# A nanobody against Enterococcus faecalis SecB

The target is the protein-export chaperone SecB from Enterococcus faecalis: MATITFKEYYLDKITYKENENYNQESENPLKISTNFNSDILFSKDNVLVSIEAELGDFGDEDCPFKLEVSLNGYFKYTVDKDDSNDVEQLKQLVTQNALAILYPYLRNVVSDVTLKSNRFPAYILPVMNIAELMKKKDSIKIYDIEDLKSND

The starting nanobody, numbered sequentially along its chain, is: QVQLVESGGGLVQPGGSLRLSCAASGRDNELSSVPFMAWFRQAPGQGLEAVATILKIYGPNYYADSVKGRFTISRDNSKNTLYLQMNSLRAEDTAVYYCAAFSFFRSSKFYWGQGTLVTVSS

Predicted complex (target, then binder):
């Protein structure tokens, strides 16, 4: 069994820019595409997680802006000695839990930034299983410093 | 692109001390996205060994058992510089020491320095 402990997160990057191609005369609903990416580094019992959201597409005249937000999270995990038969499955479970913990913070940052633009309604990321969505889209990459020992 | 340059290696007697430095350079947005740095070493005929690791944010540093209590890793984020203070050096500490950084910027990857040789010999 693996136990994950959330230690801290911090904002890494925010970029917000209005879409110059946005048709202000349009009566169409606003269109805001979303993409997520995550990278995870395992370093001994440390887990460093980056989760990035990209909102919007400058090529869409119904899209009001483009927003990129990246958060980094720091976690620790522990493994019971008698439960370490499949290291890769363990990393997947730790990754899923870490992303589930970080996603609400990402939602808060996105809503705060879009609200503070004072130009368009605040955008609120939906409640969902973010880890399952990202796994299906193959947007999670896992790294481990132990893999570097054989690269020489 | 992040570039790492080590310095401070050299010849030292057993029991002596040495301080390694690793200067990181690159674009500001790339350097700000380096949450993890580490020192690795490679003795002749051996694989790479993780000597010490440090996080950008608060957290305990990691040390290999062979250096715990003797080596201290630190980083100065304002200067983008990583340090390794090596005390009570032993012959088995003889190796090429490499600075490494992990970046989440765009395509996450490790960056490596060229290495600096530390020789501990009478």
């Amino acid at each position: 069994m693996a136990t994950i402990t959330f230690k801290e997160y911090y904002l890494d990057k925010i970029t917000y820019k209005e879409n110059e191609n946005y048709n202000q005369e349009s009566e169409n609903p606003l269109k805001i595409s979303t993409n997520f990416n995550s990278d995870i580094l395992f370093s001994k019992d440390n887990v460093l997680v980056s989760i990035e959201a990209e909102l919007g597409d400058f090529g869409d005249e119904d899209c009001p802006f483009k927003l990129e937000v990246s958060l980094n999270g720091y976690f620790k995990y522990t493994v019971d000695k008698d439960d370490s038969n499949d290291v890769e499955q363990l990393k997947q479970l730790v990754t899923q839990n870490a992303l589930a913990i970080l996603y609400p913070y990402l939602r808060n940052v996105v809503s705060d930034v879009t609200l503070k633009s004072n130009r368009f309604p605040a955008y609120i990321l939906p409640v969902m299983n973010i880890a399952e969505l990202m796994k299906k889209k193959d947007s999670i990459k896992i790294y481990d410093i132990e893999d570097l020992k054989s690269n020489d | 692109q992040v570039q790492l340059v080590e310095s401070g290696g050299g010849l030292v007697q057993p029991g002596g001390s040495l301080r390694l430095s690793c200067a990181a350079s690159g674009r500001d947005n790339e350097l700000s996205s380096v949450p993890f740095m580490a020192w690795f070493r490679q003795a002749p005929g051996q694989g790479l060994e993780a000597v010490a690791t440090i996080l950008k944010i608060y957290g305990p540093n990691y040390y290999a058992d062979s250096v715990k209590g003797r080596f201290t890793i630190s980083r100065d984020n304002s200067k983008n510089t990583l340090y390794l203070q090596m005390n009570s050096l032993r012959a088995e500490d003889t190796a090429v020491y490499y600075c490494a950084a992990f970046s989440f910027f765009r395509s996450s990857k490790f960056y490596w320095g060229q290495g600096t040789l530390v020789t501990v010999s009478s």

Every structure and outcome here is a computational prediction, not a measurement.

## The CDR loops and the target's strands

Gain, loss or no change from S32Y in CDR1 with F104L in CDR3? A predicted loss, so the starting design remains the baseline. There, Ser32 only grazes target Asp12, while Phe104 lies against target Asp39, Leu48, Val49, Ser50 and Asn72. Leucine may cover that patch poorly, but the design has no reliable pose, and either mutation could be responsible.

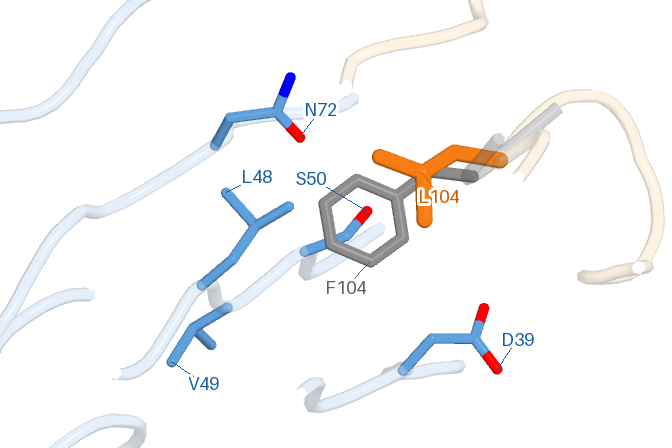
F104L, with the old side chain gray, the new one orange, and target Asp39, Leu48, Val49, Ser50 and Asn72 blue. Only one of the repeated predictions is pictured each time, with dashes for its possible hydrogen bonds; some don't hold up in repeat predictions, and the text doesn't count them.

How do T53M and I57L, both in CDR2, affect recognition? It is predicted to suffer. In the baseline, Thr53 brushes target Ser43 and Ile57 rests on target Glu8, Tyr10 and Tyr74. Added bulk or altered branching might spoil the fit, but the new pose is too uncertain to tell.

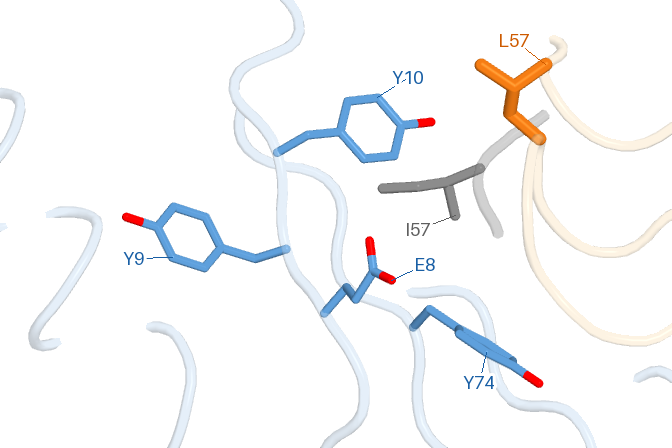
I57L, overlaid on the baseline pose, near target Glu8, Tyr10 and Tyr74.

Is Y58R in CDR2 with F105G in CDR3 likely to hurt? No, it is predicted to help, and both mutations enter the baseline. Arg58, like the tyrosine, only skims target Glu8 and Tyr74. Phe105 has no lasting contact, while Gly105 just reaches target Asp39, and binder Ser33 loses its hydrogen bond to target Asp12. These contacts do not explain the gain, though positive charge near Glu8 or a more flexible CDR3 might contribute.

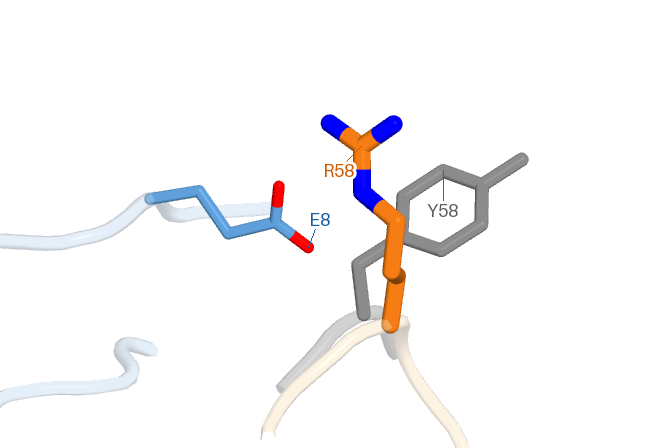
Y58R beside target Glu8.

## Around target Leu41 and Leu48

Does F36W in CDR1 bring a gain, a loss or no change? A computed gain, and it joins the baseline. Tryptophan keeps phenylalanine's packing against target Leu41, Ser43, Leu48 and Ile145 and adds a hydrogen bond to Ser43. A broad ring with a donor plausibly suits a greasy patch containing a hydroxyl. Elsewhere, binder Arg106 forms a salt bridge with target Glu54, and binder Phe110 meets target Tyr143.

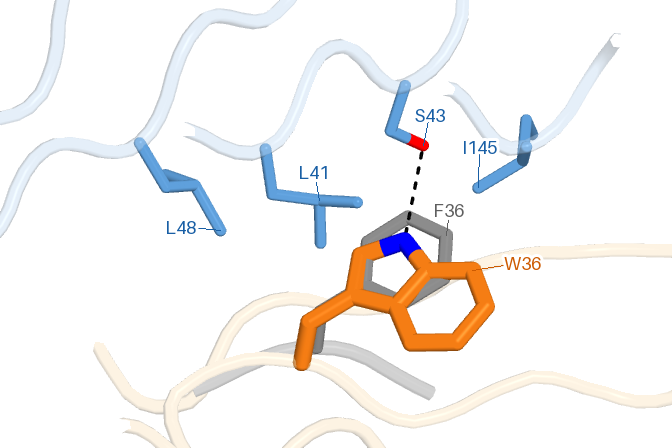
F36W among target Leu41, Ser43, Leu48 and Ile145.

What do R58Y, F104D and R106F do to recognition? It suffers badly in the model, and the pose shifts. Asp104 replaces a well-packed ring with a negative charge near target Asp12, probably a repulsive pairing. Phe106 trades the salt bridge for contact with target Leu41 and Leu48, while binder Trp36 loses its packing against target Ser43 and Leu48. Tyr58 makes no stable contact. The three effects cannot be separated.

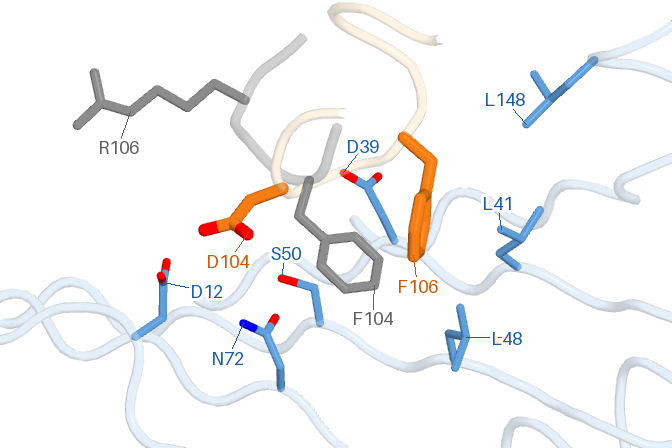
F104D and R106F, with target residues including Asp12, Asp39, Leu41 and Leu48.

Are F102I, F104L and S108G, all in CDR3, likely to weaken the interaction? Yes, the predicted damage is severe, and no dependable pose emerges. In the baseline, Phe102 sits against target Leu41 and Tyr143, and Ser108 hydrogen-bonds to target Asp39 and, through backbone, to Tyr143. Removing two rings and a hydroxyl together probably strips away too much support.

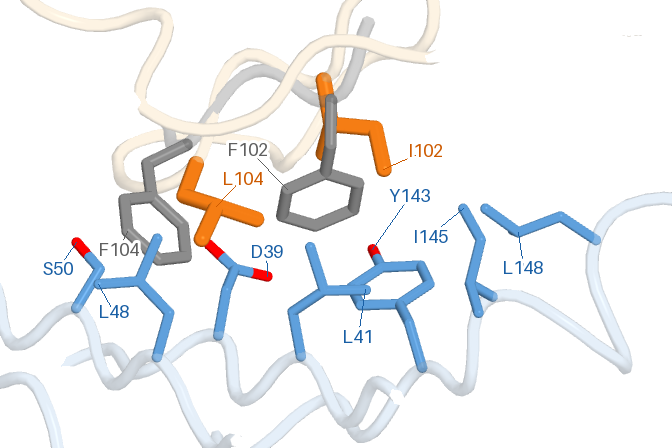
F104L and F102I, with target residues including Leu41, Leu48 and Tyr143.

## From target Tyr74 across to Tyr143

Gain, loss or no change from P60I in CDR2? Essentially no predicted change, so the baseline keeps proline. Pro60 lightly touches target Asn46, Tyr74 and Lys76, whereas isoleucine settles against Tyr74. Binder Arg58 gains a salt bridge to target Glu8 as binder Arg106 loses its own, so the changes may cancel.

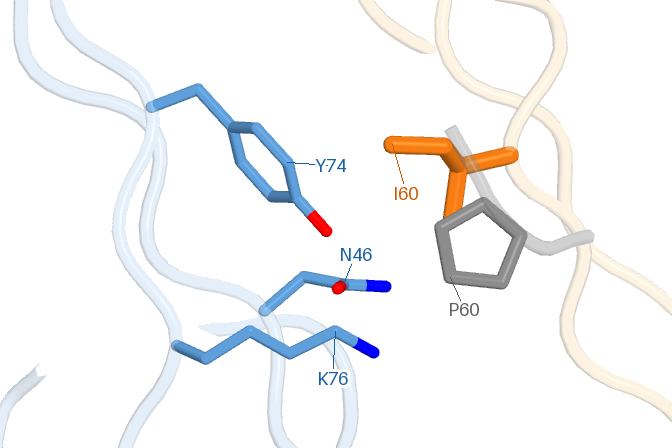
P60I near target Asn46, Tyr74 and Lys76.

How does recognition respond to F104A alone? It is predicted to fall sharply. Of the patch the ring covers, alanine only grazes target Asp39 and Ser50, and binder Trp36 loses packing against target Ser43 and Leu48. A new backbone hydrogen bond from binder Gly105 to target Asp39 does not compensate, suggesting that Phe104 is an anchor that also seats its neighbours.

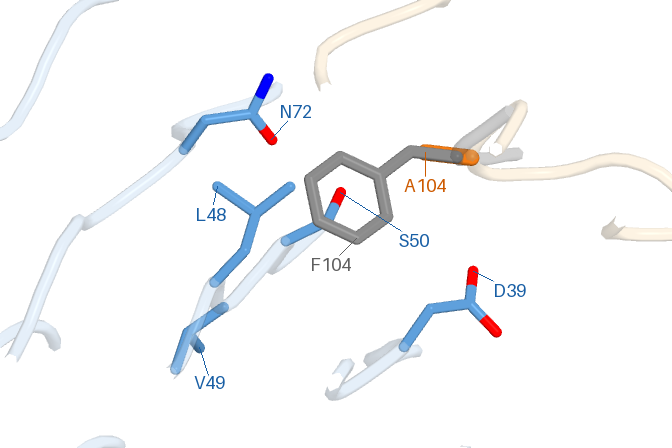
F104A with target Asp39, Leu48, Val49, Ser50 and Asn72.

Should we expect W36M to hurt? Yes, considerably, according to the model. Methionine still reaches target Leu41 and Ile145 but gives up Leu48 and Ser43, hydrogen bond included. CDR3 contacts also rearrange. A flexible hydrophobic chain seems a poor substitute for the flat indole.

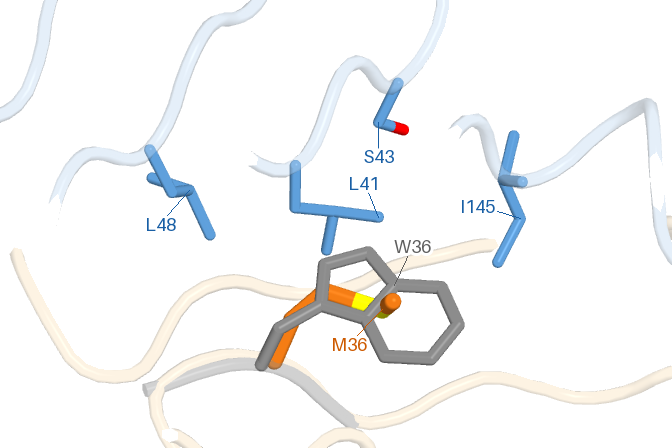
W36M among target Leu41, Ser43, Leu48 and Ile145.

Is T53S with I57W a gain, a loss or neither? A modelled loss. Ser53, like threonine, hardly engages target Ser43. Trp57 keeps target Tyr10 but loses isoleucine's contacts with Glu8 and Tyr74, so the ring may be too bulky here, although this design does not isolate it.

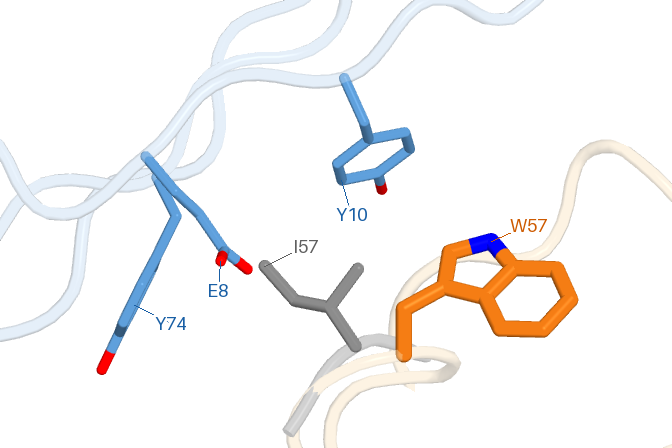
I57W beside target Glu8, Tyr10 and Tyr74.

What effect does F102V have on recognition? Predicted recognition drops steeply. Valine holds target Leu41 but no longer reaches Tyr143, and binder Phe104 slips off target Val49 and Asn72. The Phe102 ring apparently both spans its own site and helps position Phe104.

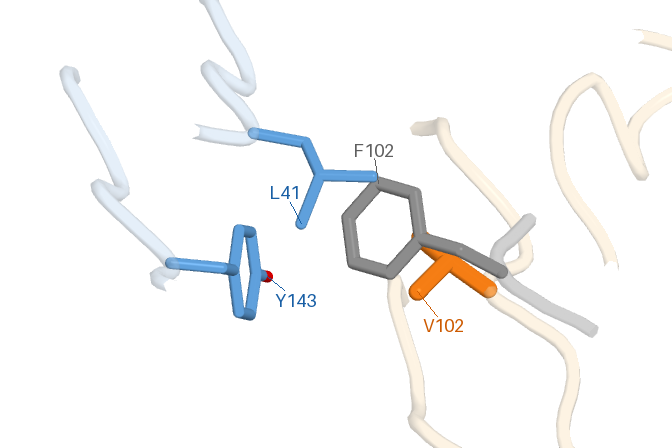
F102V with target Leu41 and Tyr143.

Would W36Y with R106K harm the interaction? Yes, heavily, by prediction. Tyr36 retains target Leu41, Leu48 and Ile145 but neither packs against nor hydrogen-bonds to Ser43, perhaps because its hydroxyl sits differently from the indole NH. Lys106 keeps the charge yet loses the salt bridge to target Glu54. Either conservative-looking swap could carry the cost.

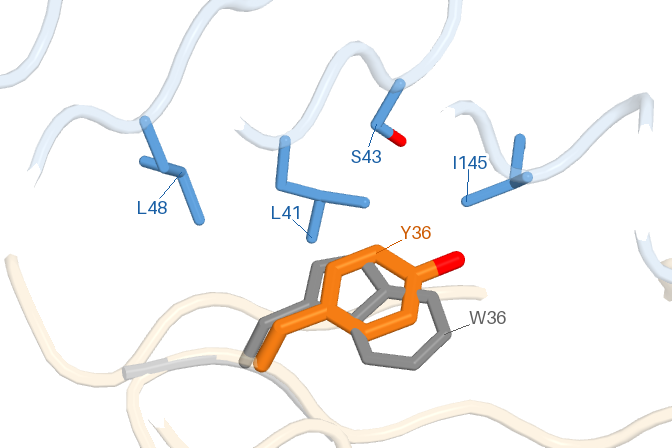
W36Y among target Leu41, Ser43, Leu48 and Ile145.

Gain, loss or no change from Y62F, F102Y and F104L? A large predicted loss, with no trustworthy pose to inspect. Binder Tyr62, which leans on target Lys44 in the baseline, loses a hydroxyl, while position 102 gains one and position 104 loses its ring. Given the alanine result, F104L is a reasonable suspect, but it is not tested alone.

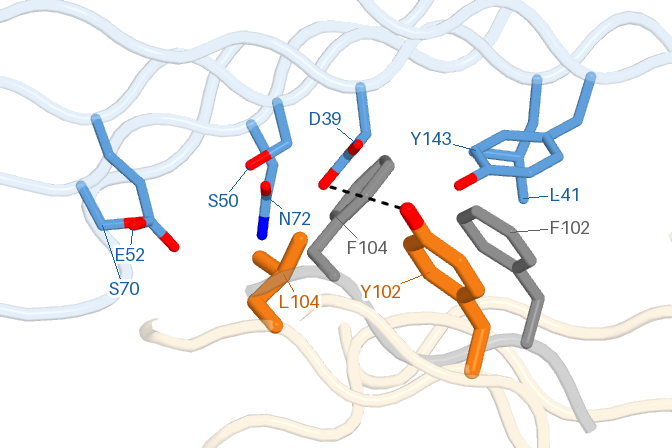
F104L and F102Y, with target residues including Asp39, Leu41, Asn72 and Tyr143.

## CDR2 near target Tyr10, CDR3 near target Asp39

How does recognition fare with I57V, P60N and S107G? It is predicted to improve, and all three enter the baseline. Val57 keeps isoleucine's contacts with target Glu8, Tyr10 and Tyr74, Asn60 stays peripheral, and position 107 has no persistent contact before or after. Binder Lys109 now packs against target Asp39 and Tyr143 and forms a salt bridge with Asp39, as binder Ser108 loses its Asp39 hydrogen bond and Tyr143 packing. Glycine may permit this rearrangement, but no single mutation can take the credit.

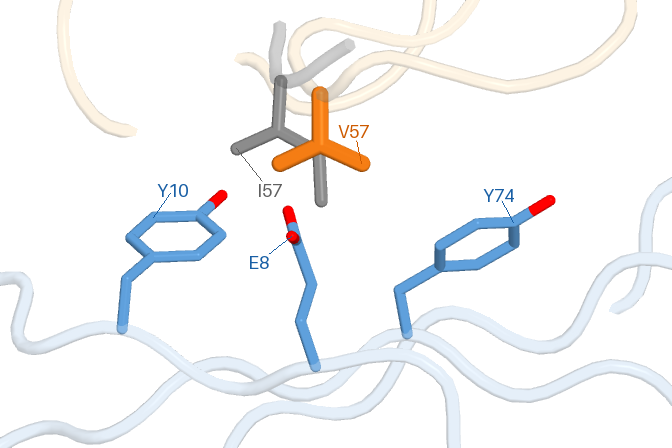
I57V beside target Glu8, Tyr10 and Tyr74.

Are K109G and F110L likely to hurt? Yes, predicted binding worsens. Gly109 forfeits the salt bridge to target Asp39, and Leu110 keeps target Leu148 but loses Leu41 and Tyr143. New hydrogen bonds from binder Gly105 and Ser108 seem insufficient to replace the charge and the ring.

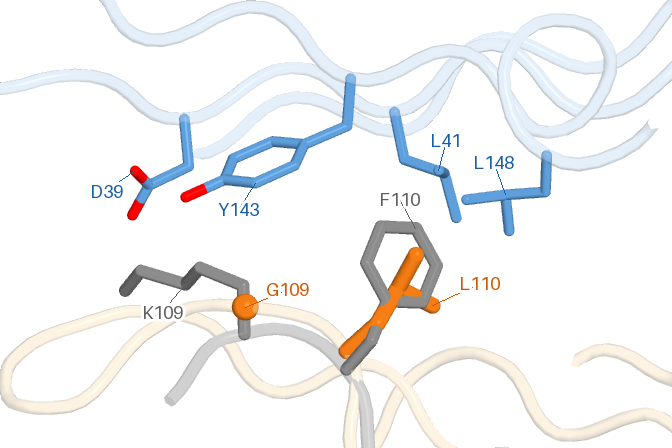
F110L and K109G with target Asp39, Leu41, Tyr143 and Leu148.

Do K56R and F102V give a gain, a loss or no change? A large computed loss. Arg56, like lysine, only brushes target Tyr10. Val102 loses target Tyr143 and scarcely reaches Leu41, while binder Phe104 again leaves target Val49 and Asn72. The resemblance to F102V alone points to valine as the main cause.

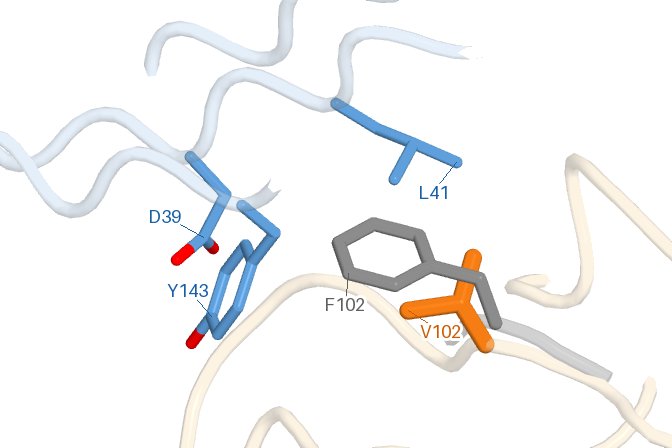
F102V with target Asp39, Leu41 and Tyr143.

What does K56V alone do to recognition? It is predicted to suffer greatly, and the binder cannot be placed with confidence. Lysine's faint contact with target Tyr10 does not explain this. A beta-branched residue might distort CDR2, but that is conjecture.

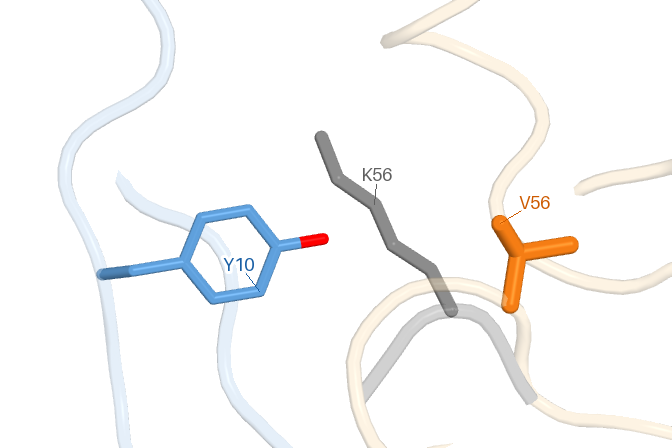
K56V, overlaid on the baseline pose, near target Tyr10.

## The whole interface

The best design carries F36W, I57V, Y58R, P60N, F105G and S107G. Its interface is confidently modelled, and it is predicted to bind far better than the start.

Its sequence is: QVQLVESGGGLVQPGGSLRLSCAASGRDNELSSVPWMAWFRQAPGQGLEAVATILKVRGNNYYADSVKGRFTISRDNSKNTLYLQMNSLRAEDTAVYYCAAFSFGRGSKFYWGQGTLVTVSS

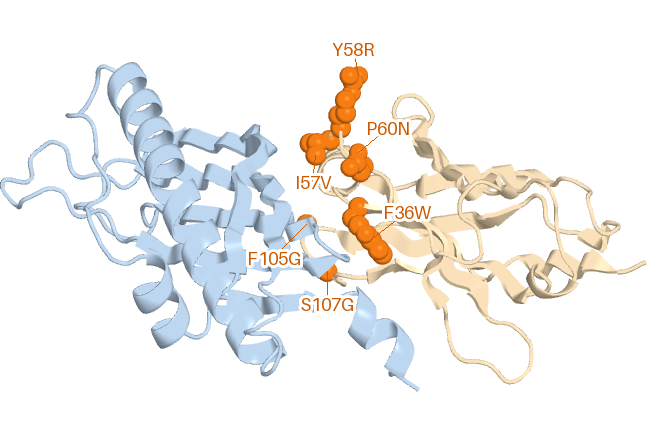
The final complex, with the target pale blue, the binder pale orange and side chains that differ from the start as orange spheres.

So what does SecB want from a binder? The predictions favor aromatic side chains around target Leu41 and Leu48. Single mutations support tryptophan at binder position 36, hydrogen-bonded to target Ser43, and phenylalanines at binder positions 102 and 104, reaching target Tyr143 and the strand surface around Ser50 respectively. Combined mutations lend weaker support to binder Phe110, to Lys109 opposite target Asp39, and to a compact, beta-branched residue at binder position 57.

The predictions disfavor shrinking those aromatic residues, placing negative charge at binder position 104, or putting valine at 56, where a residue with little direct contact still appears to matter.